A helical minibinder on a putative gamma-glutamylcyclotransferase

The surface that this binder covers is made largely of loops, with a helical segment and a few strand residues beside them. It offers exposed backbone, aromatic rings, charged side chains and a proline-rich stretch. It belongs to a putative gamma-glutamylcyclotransferase from Sphingomonadaceae, and the sequence used may be a single domain of that protein.

Target sequence: MTRALPLFVYGTLHPRAGTQMGDWLAARLVRSEQATIPGRLYGIDGGSGWFPALLPASGDEIVRGTSCTLRLEAGDLALLDRYEGAEYRREAAAVQIASRGEVCAQVYLWRAPLPPGAPLIPGGDFLDWLRTGRRKAFSAL

Starting binder, 63 residues: SFNEAVNRIVAEYLREGARSSDEEILRLLREAVPPEDFEIAWLNFRKFASSRGQVLAAERRAQ

The binder makes most of its contacts through its third helix, which runs from the target's Arg82 and Tyr83, past Glu87, to Pro113, Pro115 and Pro116. All structures and binding changes described here are computed, and none is measured. Each round tests one substitution in the template, meaning the best design up to that point.

The first round puts tyrosine in place of Val55, in the binder's third helix. This variant is predicted to be a far weaker binder than the template. Valine rests against the target's Pro113 and Pro115, whereas tyrosine meets Pro116 instead, and the binder's Phe48 loses touch with target Phe51 and Tyr88. The proline rings appear to suit the size and shape of valine, and the larger side chain may displace the helix.

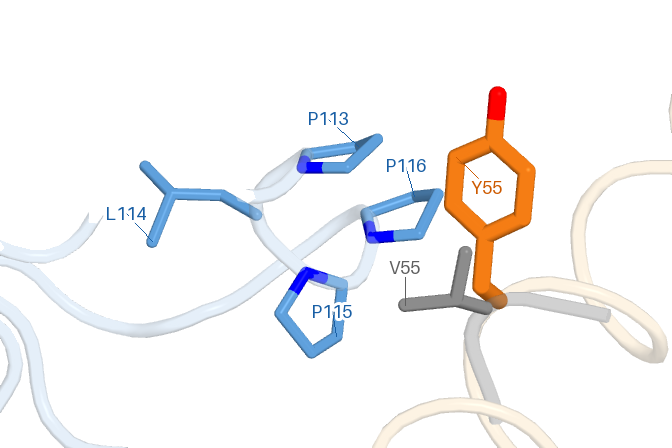
Tyrosine in place of Val55 beside target Pro113, Pro115 and Pro116, with the old side chain in gray, the new one in orange and target residues in blue. Only one of the repeated predictions is pictured each time, with dashes for its possible hydrogen bonds; the text follows the consensus of the predictions, so the two can differ.

A variant with glutamine in place of Asn44, earlier in the same helix, is built next. It is predicted to be the stronger binder, and it becomes the template. Asparagine hydrogen-bonds to the backbone of target Arg82 and Tyr83; glutamine, longer by one methylene group, keeps the Tyr83 bond and lies against Gly85. The binder's Leu43 gains target Phe138 and Leu141, while its Glu39 trades a hydrogen bond to Gln20 for contact with Leu141. Its Ile40 loses Leu79 and Tyr83. The longer amide may let the helix settle differently while still bonding to the backbone.

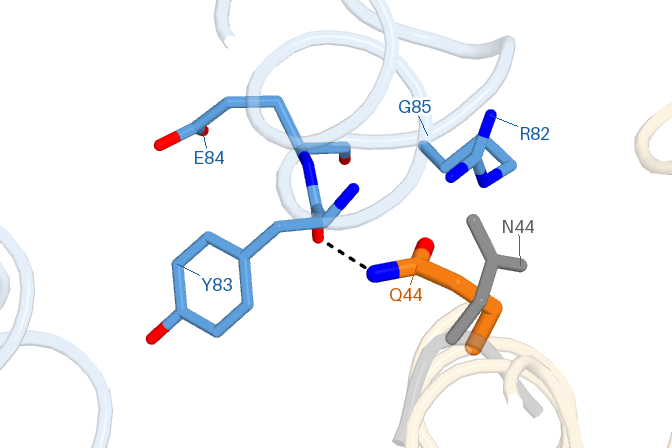
Glutamine in place of Asn44, with target Arg82, Tyr83, Glu84 and Gly85.

Modelling suggests that with phenylalanine in place of Val55 the binder loses much of its affinity. Valine's contacts with target Pro113 and Pro115 cannot be compared with new ones, because the variant is not placed reliably. Since phenylalanine lacks tyrosine's hydroxyl, the two results suggest that the ring itself fits poorly.

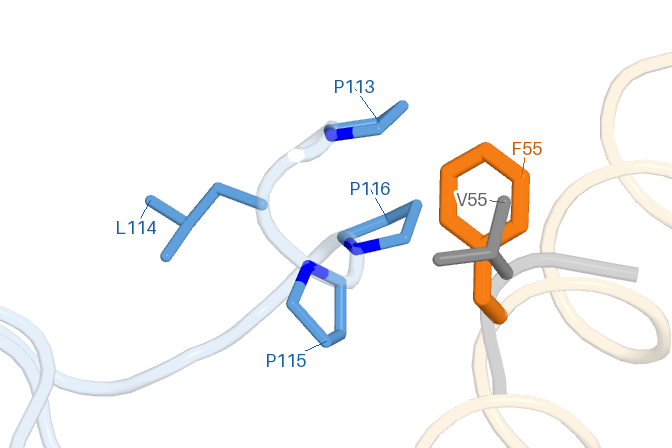
Phenylalanine in place of Val55, with target residues Pro113 to Pro116.

Arginine in place of Phe48, midway along the third helix, gives a stronger predicted binder and is carried forward as the template. Phenylalanine by now lies over target Gly85, Ala86 and Glu87, which arginine only grazes. The new contacts form elsewhere: the binder's Gln44 bonds to the backbone of Arg82, its Arg46 bonds to that of Ser139, and its Leu43 exchanges Leu141 for Ala140. The binder's Ser50, however, loses a bond to the backbone of target Asp45. A flexible, positive side chain may suit this acidic neighbourhood better than a ring, though its own contacts do not explain the gain.

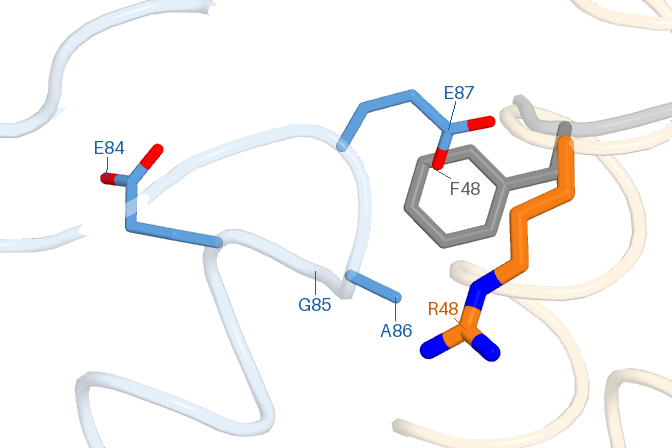
Arginine in place of Phe48, with target Glu84, Gly85, Ala86 and Glu87.

The following round places isoleucine at the binder's Ser51, one turn further along. Of variant and template, the variant is expected to be the weaker binder. Serine touches target Trp110, and isoleucine adds Phe51 and Glu87. Wider contact brings no benefit, perhaps because the space is tight and a branched hydrocarbon crowds the glutamate.

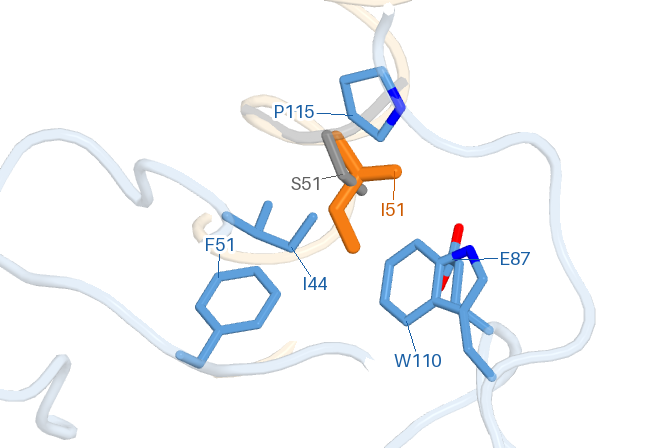
Isoleucine in place of binder Ser51, with target Phe51, Glu87 and Trp110.

With arginine in place of Ser51, the computed affinity falls sharply. The small contact that serine makes with target Trp110 gives way to an uncertain binding arrangement. A positive charge might seem a natural partner for target Glu87, but there is probably too little room for so long a side chain.

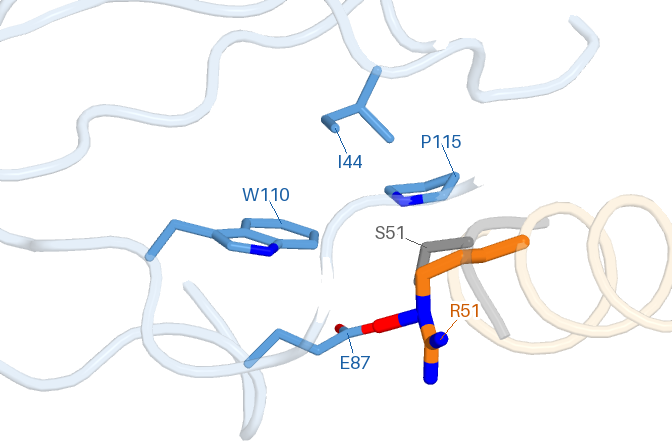
Arginine in place of binder Ser51, with target Ile44, Glu87, Trp110 and Pro115.

Tyrosine in place of Gln44 makes a much weaker binder in the prediction, and the template stands. In the template, glutamine bonds to the backbone of target Arg82 and Tyr83; for the variant, no dependable complex emerges. A rigid phenol presumably cannot reproduce the bonding geometry of a slender amide.

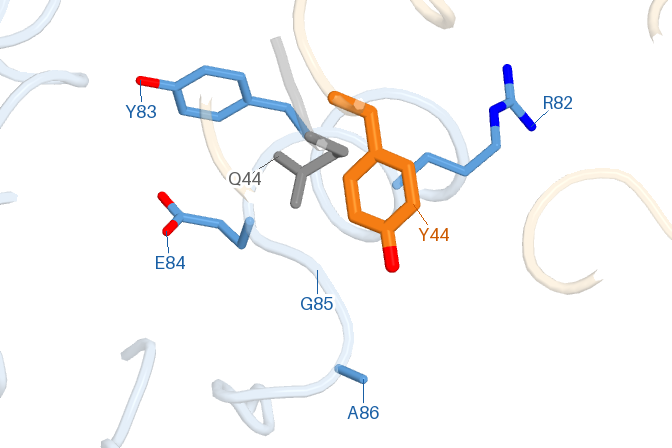
Tyrosine in place of binder Gln44, with target residues Arg82 to Ala86.

The adjacent position is tested with arginine in place of Leu43. This variant is predicted to be neither stronger nor weaker, and leucine stays. Arginine keeps leucine's contacts with target Tyr83, Phe138 and Ala140, and adds hydrogen bonds to the side chain and backbone of Tyr83. The binder's Trp42 gains a bond to the Ala140 backbone, while its Gln44 switches a backbone bond from Arg82 to Glu84. Arginine's hydrocarbon stem seems to stand in for leucine, and the new bonds may only repay the cost of taking a charge out of water.

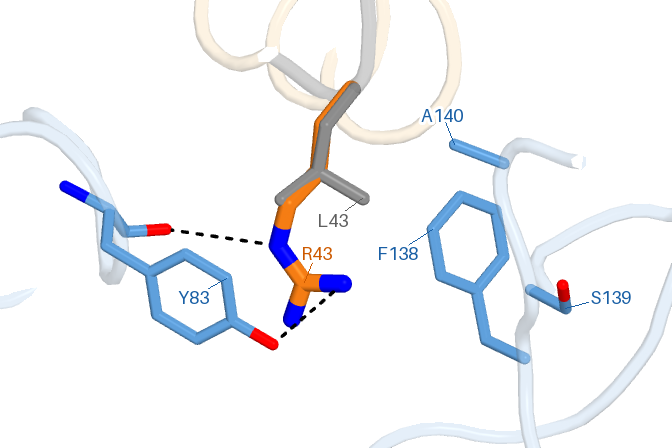
Arginine in place of Leu43, with target Tyr83, Phe138, Ser139 and Ala140.

Modelling indicates a loss of affinity with lysine in place of Glu39, near the start of the third helix. Glutamate lies against target Leu141, but lysine finds no lasting partner. Further along, the binder's Arg52 loses its salt bridge to Glu87, although its Arg48 and Ser51 make new contacts with that residue. Leu141 ends the target chain, so its terminal carboxylate might be expected to welcome lysine, yet no such pairing appears. The lost contact and the rearrangement may both contribute.

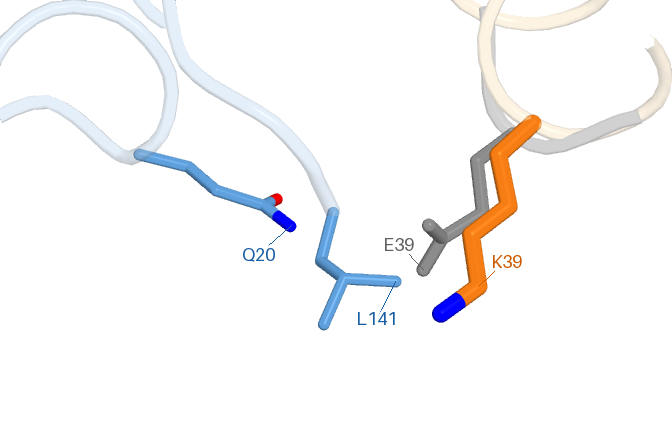
Lysine in place of Glu39, with target Gln20 and Leu141.

Tryptophan in place of Val55 yields a far weaker predicted binder. The indole keeps valine's contact with target Pro113 but exchanges Pro115 for Pro116, and the binder's Ser50 moves its backbone hydrogen bond from target Gly46 to Asp45. This again suggests that a large ring cannot occupy valine's seat and shifts this end of the helix.

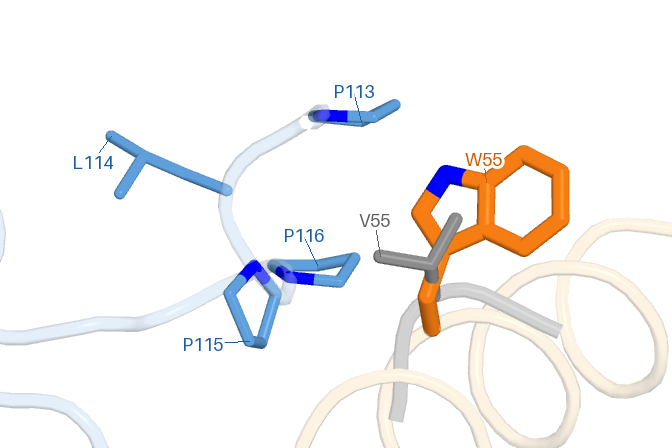
Tryptophan in place of Val55, with target Pro113, Pro115 and Pro116.

A variant with tryptophan in place of Phe2 alters the binder's first helix. It comes out as the weaker binder in the computation. Either ring lies against target Arg82, a familiar pairing of aromatic and positively charged groups, and the other contacts are unchanged. The contacts therefore do not account for the loss.

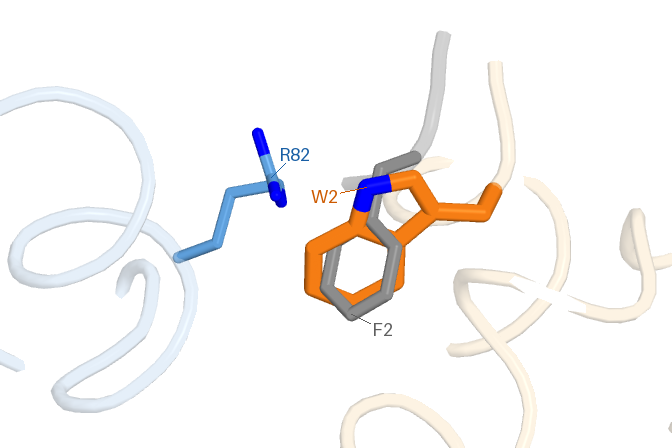
Tryptophan in place of Phe2, with target Arg82.

With asparagine in place of Gln54, late in the third helix, the binder is expected to lose a great deal of affinity. Glutamine bonds to the backbone of target Asp45 and rests on Pro115. The shorter amide only brushes these residues and Pro116, and the binder's Val55 loses Pro113. The position seems to depend on glutamine's particular reach and shape.

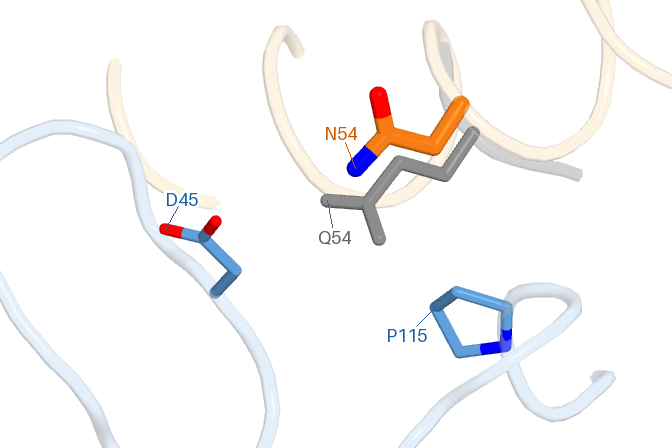
Asparagine in place of Gln54, with target Asp45 and Pro115.

Leucine in place of Ser51 produces a much weaker binder in the model. It keeps serine's contact with target Trp110 and extends to Glu87 and Pro115. However, the binder's Arg52 loses its salt bridge to Glu87, its Phe2 leaves Arg82, and its Ser50 swaps the target's Gly46 backbone for that of Asp45. As with isoleucine and arginine, the likely difficulty is excess bulk.

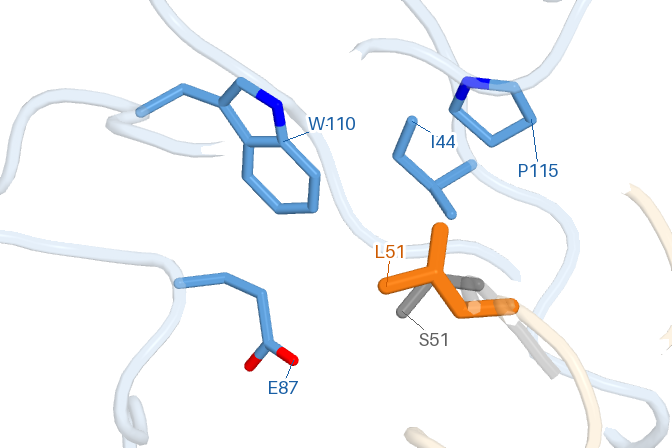
Leucine in place of binder Ser51, with target Glu87, Trp110 and Pro115.

Tryptophan then goes in place of Lys47, at the centre of the binding helix. The variant is predicted to be the weaker binder by a wide margin. Lysine lies against target Phe51 and Phe138 and hydrogen-bonds to the backbone of Glu84, whereas the tryptophan variant has no trustworthy placement. Aromatic neighbours evidently do not guarantee room for another ring; the site appears to suit a narrow chain with a polar tip.

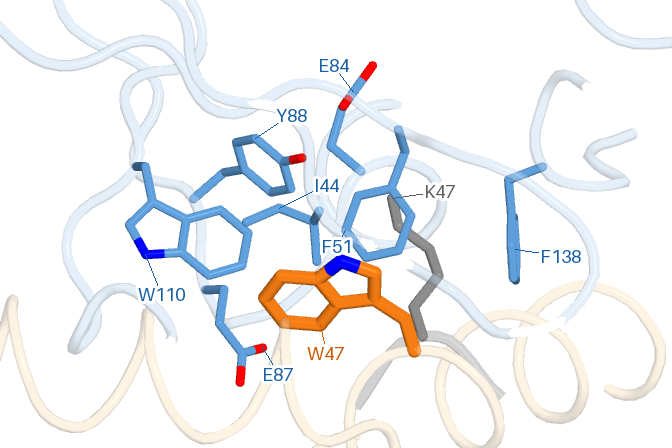
Tryptophan in place of Lys47, laid onto the template's pose, with target Phe51, Glu84, Tyr88 and Phe138.

The model points to reduced affinity with tyrosine in place of Glu39. Glutamate's contact with target Leu141 is lost, and the ring only skims Ala140. Neither lysine nor tyrosine keeps the Leu141 contact, which may be why both fall short.

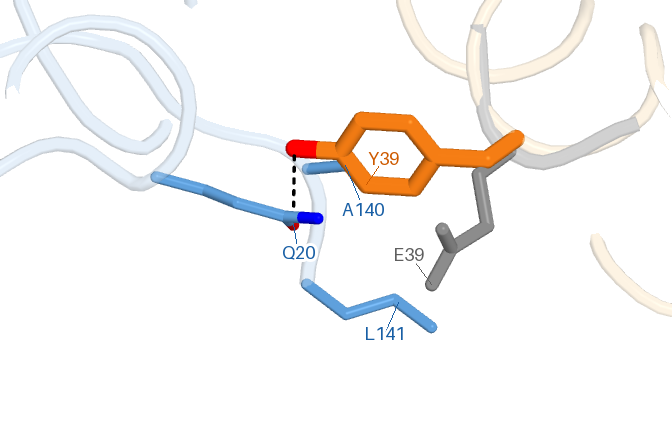
Tyrosine in place of Glu39, with target Gln20, Ala140 and Leu141.

Lysine in place of Val55 makes a far weaker binder, as predicted against the template. Like tryptophan, it retains target Pro113 and trades Pro115 for Pro116. The binder's Ser51 loses Trp110, and its Ser50 again moves from target Gly46 to Asp45. A flexible, charged chain seems no better than a ring at matching valine's compact nonpolar shape.

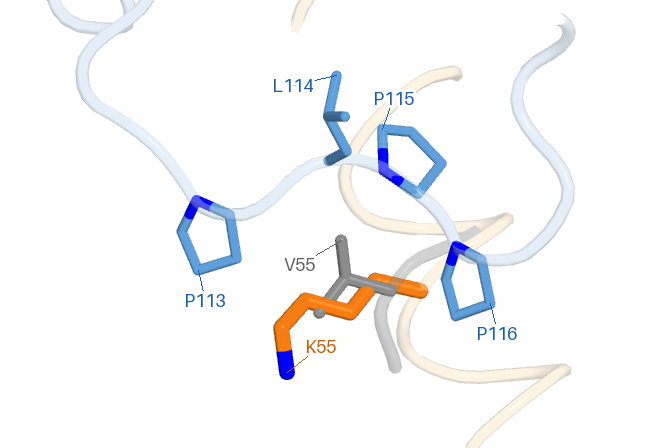
Lysine in place of Val55, with target Pro113, Pro115 and Pro116.

Another variant has alanine in place of Ile40, early in the third helix. Its computed binding is much the weaker of the two. Isoleucine sits against target Leu79 and Arg82, while alanine holds no consistent contact. A lone methyl group is probably too short to cover this patch of the target's helix.

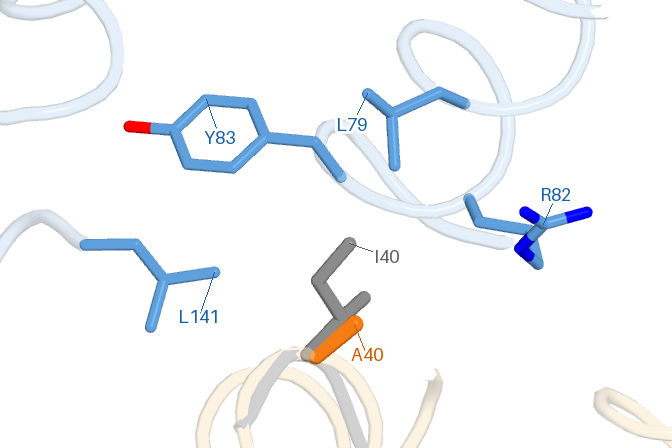
Alanine in place of Ile40, with target Leu79, Arg82 and Tyr83.

Modelling suggests a steep drop in affinity with serine in place of Val55. Valine's seating on target Pro113 and Pro115 is reduced to glancing contact with Pro115 and Pro116. Avoiding bulk is thus not enough: the prolines appear to need a nonpolar side chain that fills the space beside them.

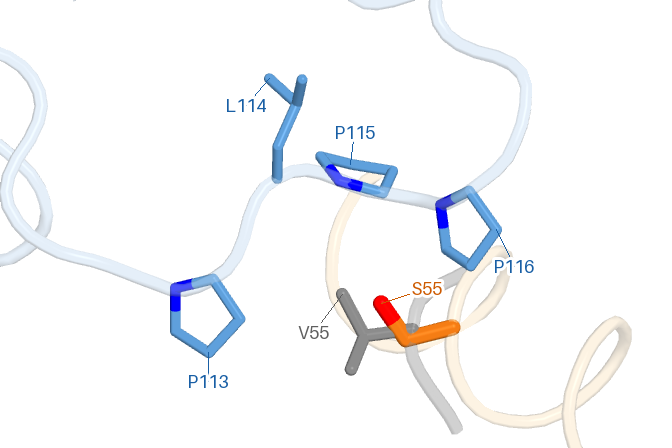
Serine in place of Val55, with target Pro113, Pro115 and Pro116.

Histidine in place of Gln54 gives a far weaker predicted binder. Like glutamine, it bonds to the backbone of target Asp45 and touches Pro115, so the contacts leave the loss unexplained. The rigid imidazole may make the same interactions with poorer geometry.

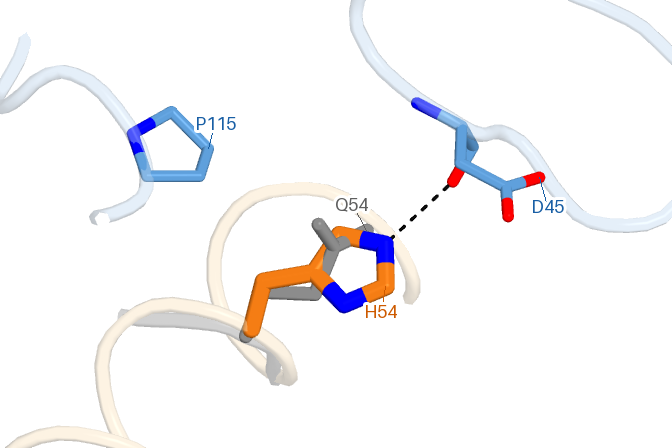
Histidine in place of Gln54, with target Asp45 and Pro115.

The best design overall carries glutamine in place of Asn44 and arginine in place of Phe48. It is predicted to bind far more strongly than the starting design, and its interface is modelled with confidence.

Final sequence: SFNEAVNRIVAEYLREGARSSDEEILRLLREAVPPEDFEIAWLQFRKRASSRGQVLAAERRAQ

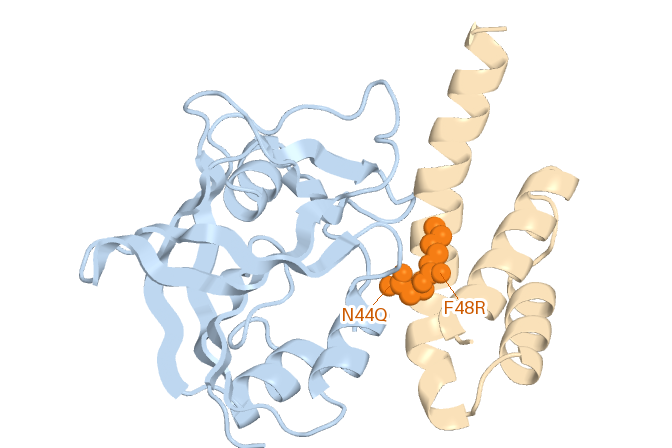
The whole final complex, with the target in pale blue, the binder in pale orange and the side chains that differ from the start as orange spheres.

For this target, the predictions favour a helix that combines closely fitted side chains with hydrogen bonds to exposed backbone. At one end, binder position 40 calls for a substantial nonpolar residue such as isoleucine against target Leu79 and Arg82. Position 43 accepts leucine or arginine against Tyr83, Phe138 and Ala140, while glutamate at 39 and phenylalanine at 2 are preferred to the alternatives tried. In the middle, the preferred binder residues are glutamine at 44 for the backbone of Arg82 and Tyr83, lysine at 47 against target Phe51 and Phe138, arginine over phenylalanine at 48, and a small serine at 51 beside Trp110. At the far end, glutamine at 54 reaches the Asp45 backbone and valine at 55 fits Pro113 and Pro115. The binder's Asp37 and Arg52 supply salt bridges to Arg82 and Glu87, though neither is tested by substitution.

The predictions argue against aromatic rings at binder positions 44, 47, 54 and 55, against added bulk at 51, against a long charged chain at 55, and against shortening the side chains at 40, 54 and 55. They favour a side chain whose length and shape match its site over one that simply touches more of the target.